The target is a PAAR domain-containing protein from Burkholderiaceae.

Target sequence: MKRYVILSGDKTTVGGTVQATVTTLQLNSVHVAHEDDAVACPACHSTGKIQCSGGPRLPMNGPDGRRIALHDDLCICGCQPPPRLVASQTVMGTGK

Starting minibinder sequence: SKHERLIALARKFNPMHAQFLRVYFKENPGATLREAVEVLEEVFSNPSEEFKRALREHAAKHD

Co-folded model of the target and the binder:
């Protein structure tokens, strides 16, 4: 199954919101998210961080070598189990 | 450079693909044109057949 790229504003499985930092890559004029980008999580009232998890991955990284975030990557916040990221687009993703 | 020429060609079809190639080559400065075109076609869901042909032919000619 293809894993699609996460954009700023994308949600987690518990309603968290991805807050991508400045990047050189945008999709539909929206910043692409990367590992360690912040996630506002209202479910546990904390600011989480994206942790890239599992494969396949894109064959490139973003700024400072941080991996590009994909559908089903983790939001490390106060929630247990950690929420998953949910991609909002189906244009750009892993090739498999 | 070879990389910048491929980026310029891609921009004529879709600026988003050009932006992708620019980031890809920054992360992979030794990549061939063929490698970059293959990755682009793998990563994006619906590049047009005209676009794919143009990039493949350019890569074959100038790599």
């Amino acid at each position: 199954m293809k894993r699609y790229v996460i954009l700023s504003g994308d949600k987690t499985t518990v309603g968290g919101t991805v807050q991508a930092t400045v990047t050189t890559l945008q999709l539909n004029s929206v910043h692409v998210a990367h590992e360690d980008d912040a996630v506002a999580c209202p479910a546990c009232h904390s600011t989480g961080k994206i942790q890239c998890s599992g494969g396949p991955r894109l064959p490139m990284n973003g700024p400072d070598g941080r991996r590009i975030a994909l559908h089903d990557d983790l939001c490390i916040c106060g929630c247990q189990p950690p929420p998953r990221l949910v991609a909002s687009q189906t244009v750009m993703g892993t090739g498999k | 450079s070879k990389h910048e020429r491929l980026i310029a060609l891609a921009r004529k079809f879709n600026p988003m693909h050009a932006q992708f190639l620019r980031v890809y080559f920054k992360e992979n400065p030794g990549a061939t044109l063929r490698e970059a075109v293959e990755v682009l076609e793998e990563v994006f869901s619906n590049p047009s057949e005209e676009f794919k042909r143009a990039l493949r032919e350019h890569a074959a000619k100038h790599d």

All structures and binding effects described here are computed rather than measured, and they may be mistaken.

## Candidate 1: E42K and V43N

Swapping E42K and V43N into the binder's third helix brings a large predicted loss. In the starting design, Glu42 hydrogen-bonds through its backbone to target Lys2, while Val43 rests against target Leu58 and Met92 and pairs its backbone with target Gly93. The candidate has no reliably modelled placement. Asparagine may suit that greasy patch poorly, or the new lysine may repel target Lys2. The start remains the incumbent.

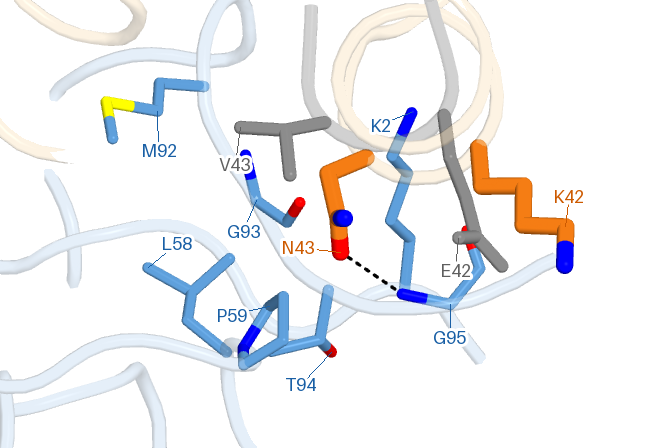
E42K and V43N near target Lys2, Leu58, Met92 and Gly93, with old side chains in gray, new ones in orange and target residues in blue. Dashes in these pictures mark polar contacts in a single prediction; the text counts only contacts that most of the models share.

## Candidate 2: E42L and F44D

With E42L and F44D, computed binding goes down sharply. The incumbent's Phe44, in the loop after helix 3, lies against target Met92. Aspartate puts a charge where an aromatic ring met a nonpolar side chain, which is plausibly costly. However, the new complex is too uncertain to interpret, and Leu42 may share the blame.

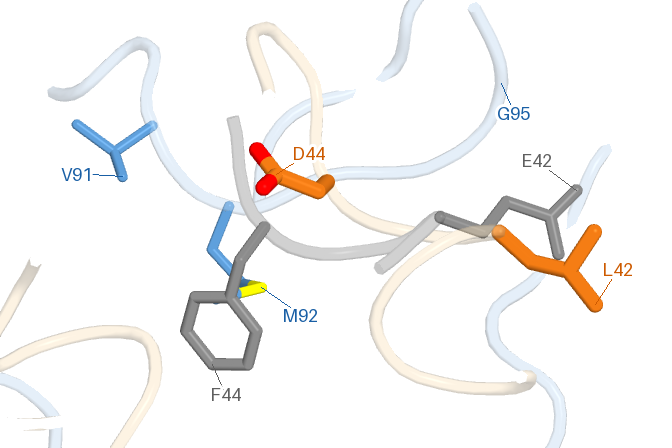
E42L and F44D beside target Val91, Met92 and Gly95.

## Candidate 3: Q19M and F20Y

Two swaps in helix 2, Q19M and F20Y, give a predicted loss. Binder Gln19 hydrogen-bonds to the backbone of target Thr24 and Gln26, and binder Phe20 contacts target Met60 and Met92. Methionine lacks glutamine's bonding amide, while tyrosine brings a hydroxyl into nonpolar surroundings. Either could matter, but no dependable structure emerges to show the new contacts.

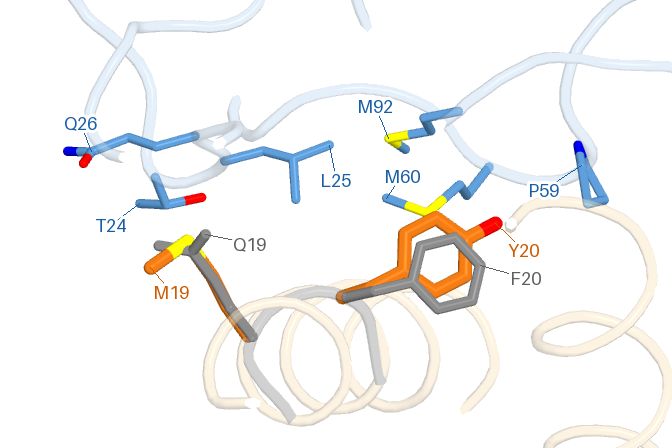
Q19M and F20Y with target Thr24, Gln26, Met60 and Met92.

## Candidate 4: A8E and V23E

A8E and V23E leave computed binding about where it was. Binder position 8, in helix 1, has no lasting target contact with either residue. In helix 2, Val23 touches target Leu25 and Met60, whereas Glu23 keeps only Met60. Tolerance of a charge suggests that this site is partly open to water. The incumbent stays.

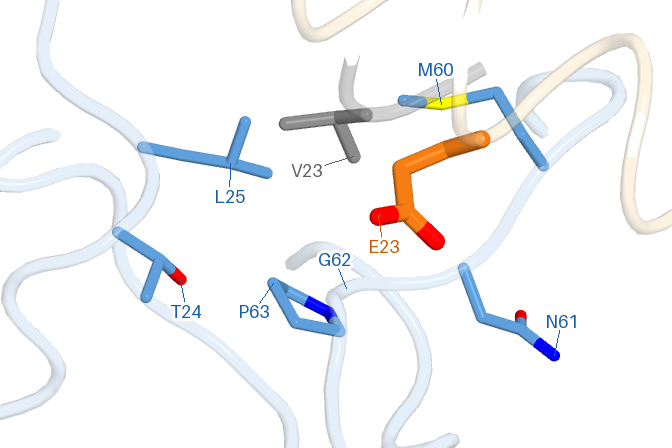
V23E near target Leu25, Met60 and Pro63.

## Candidate 5: F20R

The single swap F20R causes a large predicted loss. This isolates the binder ring that sits against target Met60 and Met92. The candidate cannot be placed with confidence, but a reasonable inference is that two methionines offer arginine's charged tip nothing in return for the water it must shed.

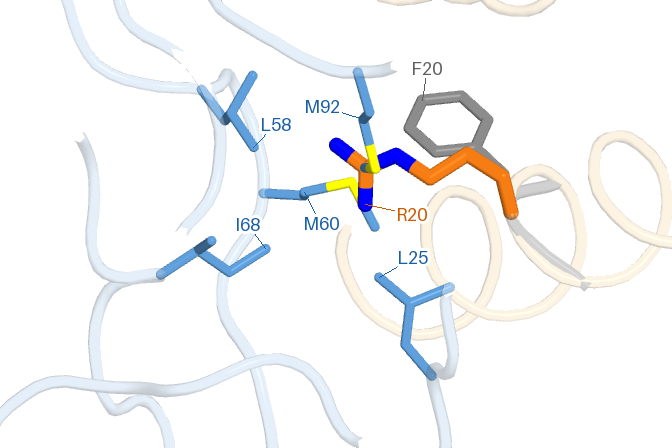
F20R, laid onto the incumbent's pose, among target Leu25, Leu58, Met60, Ile68 and Met92.

## Candidate 6: M16D and E27I

Combining M16D and E27I in helix 2 sends computed binding up sharply. Asp16 keeps methionine's contact with target Leu27 and adds a hydrogen bond to the backbone of target Asn28. Where binder Glu27 touched only target Asn61, Ile27 also reaches Gly62 and Pro63. Elsewhere, binder Asn46 gains a contact with target Val91. Both the new bond and the broader packing may contribute, and both swaps carry forward in the new incumbent.

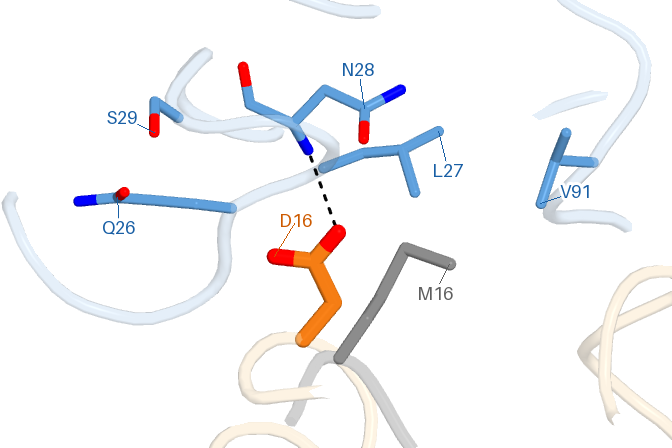
M16D beside target Gln26, Leu27 and Asn28.

## Candidate 7: I27Q

Changing binder position 27 again, with I27Q, yields a predicted gain. Isoleucine could only lean against the target loop from Asn61 to Pro63. Glutamine still touches Asn61 and hydrogen-bonds to the backbone of both Asn61 and Gly62. This loop seems to reward a neutral polar partner for its backbone more than nonpolar cover. Gln27 joins Asp16 in the incumbent.

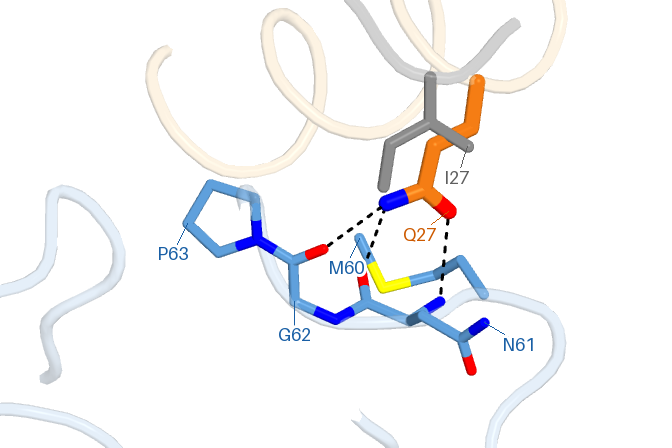
I27Q alongside target Asn61, Gly62 and Pro63.

## Candidate 8: F20D and V43A

F20D together with V43A produces a large predicted loss. Aspartate replaces the ring facing target Met60 and Met92, and alanine trims a side chain that touched target Leu58, Pro59 and Met92. No trustworthy binding arrangement results. Both swaps remove nonpolar surface from the same region, a likely cause, though their shares cannot be separated.

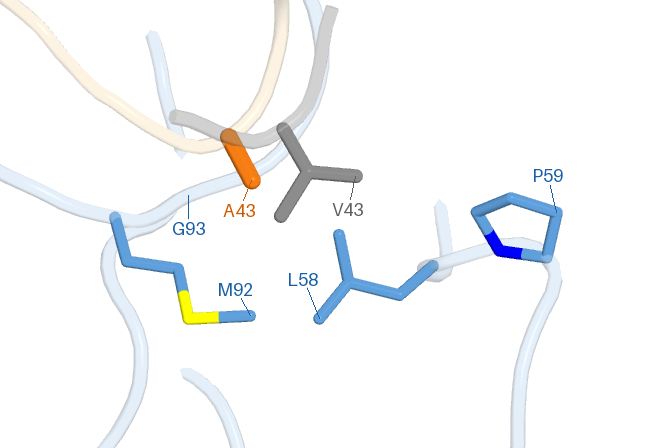
V43A near target Leu58, Pro59, Met92 and Gly93.

## Candidate 9: D16T and F20Q

Under D16T and F20Q, computed binding goes far down. The swaps remove the aspartate that bonded to target Asn28 and the ring that met the target's methionines, and the binder's position becomes uncertain. Glutamine is uncharged, so polarity alone may be unwelcome at binder position 20, although Thr16 could also be responsible.

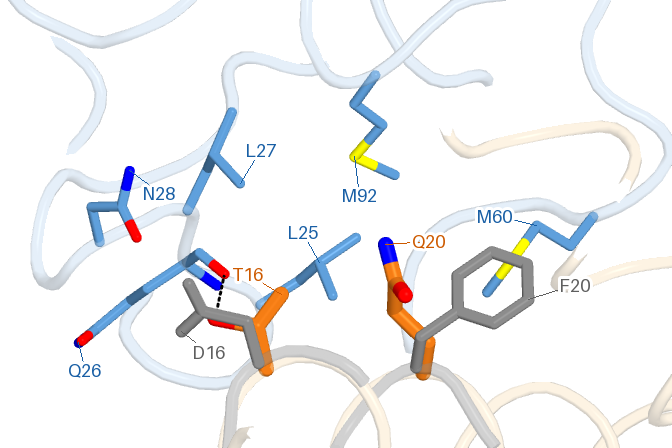
D16T and F20Q with target Leu27, Asn28, Met60 and Met92.

## Candidate 10: E42D and R53A

E42D and R53A bring no clear predicted change. In the incumbent, Glu42 touches target Gly95; Asp42 instead bonds through its backbone to target Lys2, and binder Val43 loses its contact with target Pro59. Binder position 53, in helix 4, makes no persistent target contact before or after. These small trades may cancel, and neither swap is kept.

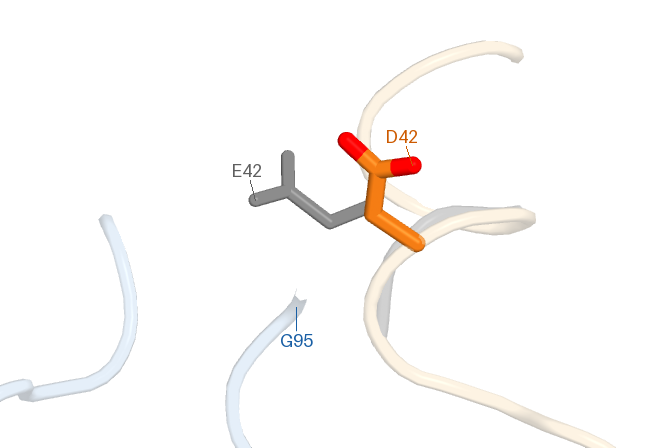
E42D next to target Gly95.

## Candidate 11: K26M and S45L

For K26M with S45L, the predicted loss is large. Binder Ser45, in the loop after helix 3, uses its hydroxyl to bond to the backbone of target Thr90 and Val91. Leucine touches Val91 and preserves the backbone pairing with it, but cannot make the hydroxyl's bonds, and binder Asn46 loses its Val91 contact. Binder Met26 only grazes target Pro63, where lysine had no regular contact, so the loop swap is the likelier cause.

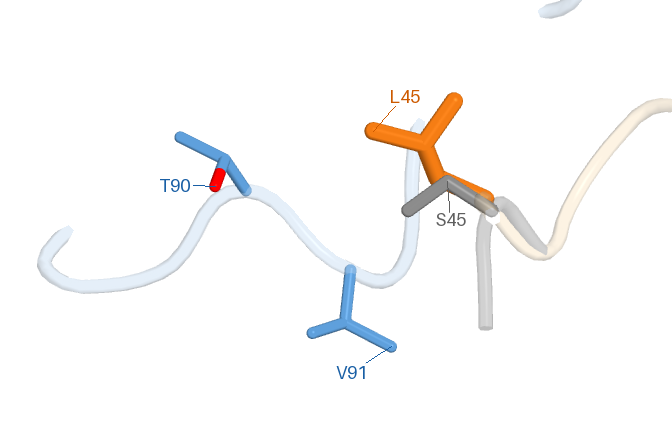
S45L beside target Thr90 and Val91.

## Candidate 12: F20W and S45L

Pairing F20W with S45L drives computed binding steeply down. Tryptophan retains target Met60 and Met92 and extends to Leu25, Leu58 and Ile68, while binder Leu45 touches target Tyr4 and Val91. Yet the serine's side-chain bonds disappear again, as do the contacts of binder Glu42 with target Gly95 and binder Asn46 with target Val91. Extra packing does not rescue this candidate, though tryptophan's own effect remains unknown.

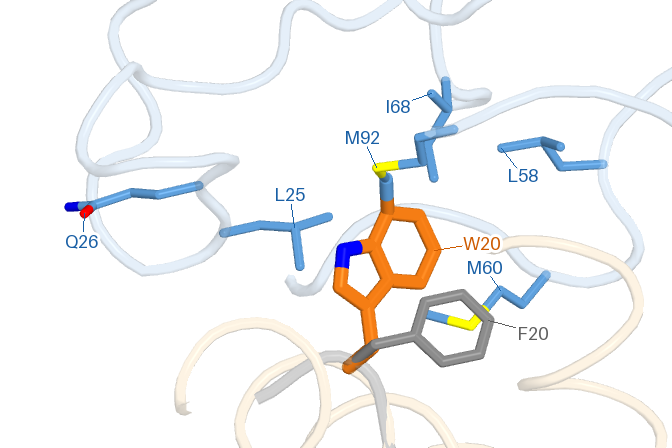
F20W among target Leu25, Leu58, Met60, Ile68 and Met92.

## Candidate 13: V23Q and F44W

After V23Q and F44W, computed binding holds roughly level. Binder Gln23 keeps target Met60 and trades Leu25 and Pro63 for a hydrogen bond to target Thr24, which binder Gln19 stops touching. Trp44 adds target Leu27 and Val91 to phenylalanine's Met92 contact. The loop apparently has room for a larger ring, but the incumbent stands.

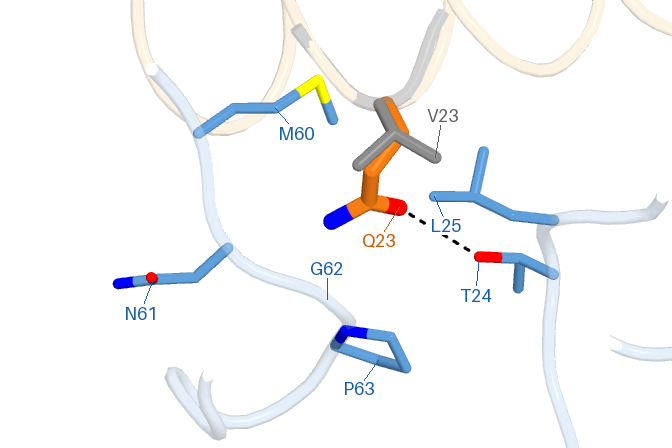
V23Q near target Thr24, Leu25, Met60 and Pro63.

## Candidate 14: Q19L and V23F

Q19L and V23F result in a predicted loss. Binder Gln19 rested against target Thr24, whereas leucine only brushes Thr24 and Gln26. Phe23 reaches target Thr24, Leu25 and Pro63 but loses Met60, which valine, glutamate and glutamine all touched from this position. Either that missing contact or the looser fit at binder position 19 could account for the drop.

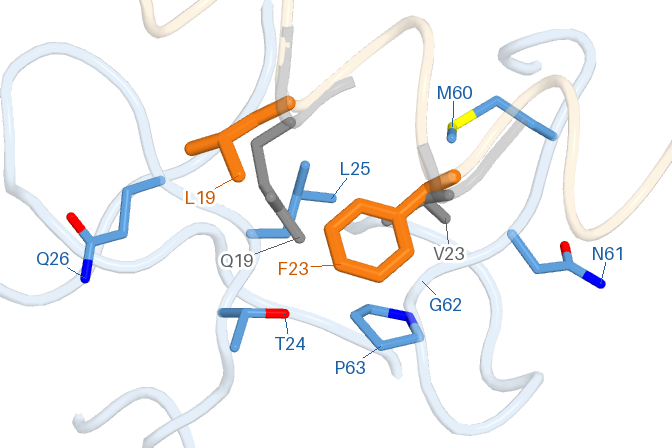
Q19L and V23F with target Thr24, Leu25, Gln26, Met60 and Pro63.

## Candidate 15: E42D and F51E

With E42D and F51E, computed binding goes up. As in candidate 10, Asp42 exchanges contact with target Gly95 for a backbone bond to target Lys2, and binder Val43 lets go of target Pro59. Neither Phe51 nor Glu51, in binder helix 4, steadily touches the target, so the contacts do not explain why this pair fares better. Both swaps enter the incumbent.

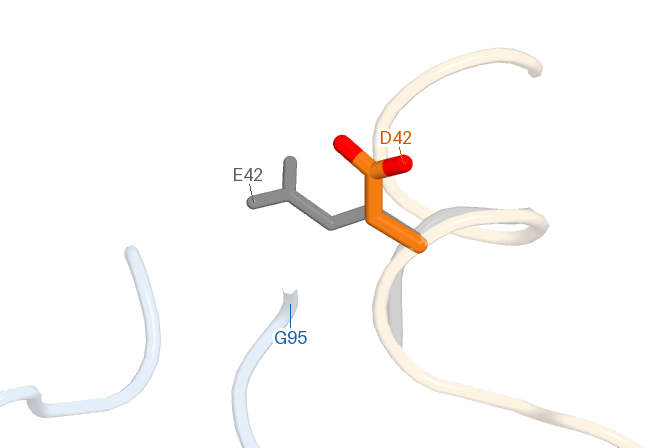
E42D shown with target Gly95.

## Candidate 16: D16L and F20Y

D16L plus F20Y leads to a large predicted loss. Leu16 still touches target Leu27 but forfeits the bond to Asn28. Tyr20 keeps both target methionine contacts, while binder Gln19 loses its hydrogen bond and packing with target Thr24. The lost bonds are plausible causes, but tyrosine has now appeared in two losing pairs, so its hydroxyl is also suspect.

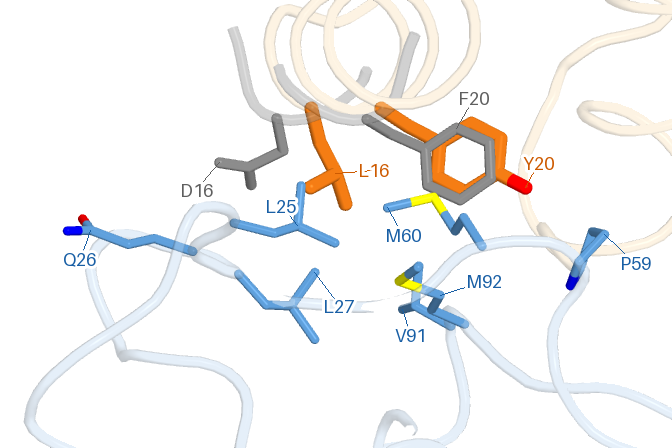
D16L and F20Y near target Leu27, Met60 and Met92.

## Candidate 17: V43H

V43H alone leaves computed binding essentially unchanged. Histidine preserves the backbone pairing with target Gly93, but leaves Leu58 and Met92 for Pro59, Thr94 and Gly95, bonding to the backbone of Gly95. Binder Phe20 also trades target Met92 for Leu25. The new contacts appear to offset those lost, and the incumbent keeps its valine.

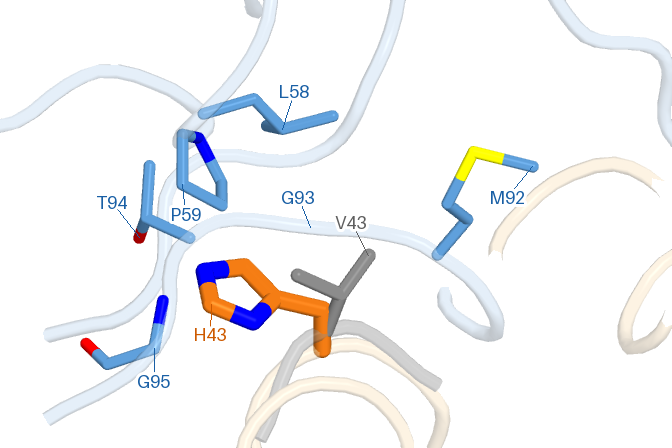
V43H among target Leu58, Pro59, Met92, Gly93, Thr94 and Gly95.

## What the target wants

The best design overall is candidate 15, which carries M16D, E27Q, E42D and F51E and shows a large predicted gain over the start.

Final sequence: SKHERLIALARKFNPDHAQFLRVYFKQNPGATLREAVEVLEDVFSNPSEEEKRALREHAAKHD

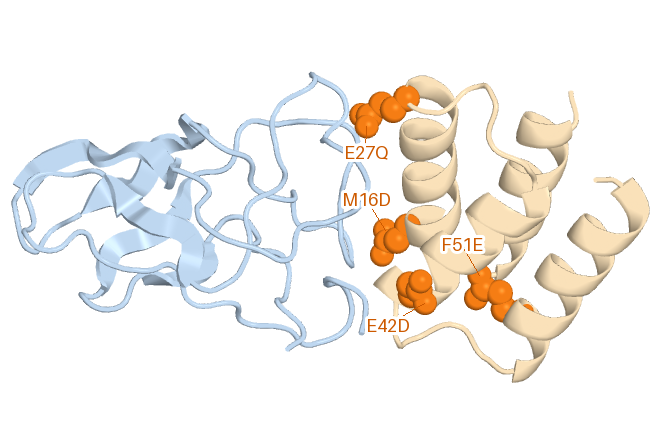
The final complex, with the target pale blue, the binder pale orange and side chains that differ from the start as orange spheres.

The predictions favor a nonpolar center surrounded by hydrogen bonds to the backbone of the target's loops. At the center, binder Phe20 meets target Met60 and Met92, supported by binder Val23, Tyr24, Val43 and Phe44. Phenylalanine is the safest choice at position 20: every candidate replacing it loses computed binding, though only arginine is tested alone.

Around that center, the favored binder residues are polar: Asp16 for target Asn28, Gln19 for target Thr24, Gln27 for target Asn61 and Gly62, and Ser45 for target Thr90. Binder positions 43 and 45 also pair their backbones with target Gly93 and Val91. Asp42 and Glu51 are favored together, for reasons the contacts leave open.

There is some modelled latitude in the binder, with glutamate or glutamine tolerated at position 23, histidine at 43 and tryptophan at 44. Mostly on the evidence of paired swaps, the predictions argue against charged or polar side chains at 20, alanine or asparagine at 43, aspartate at 44, and greasy replacements for the hydrogen-bonding residues at 16, 19 and 45.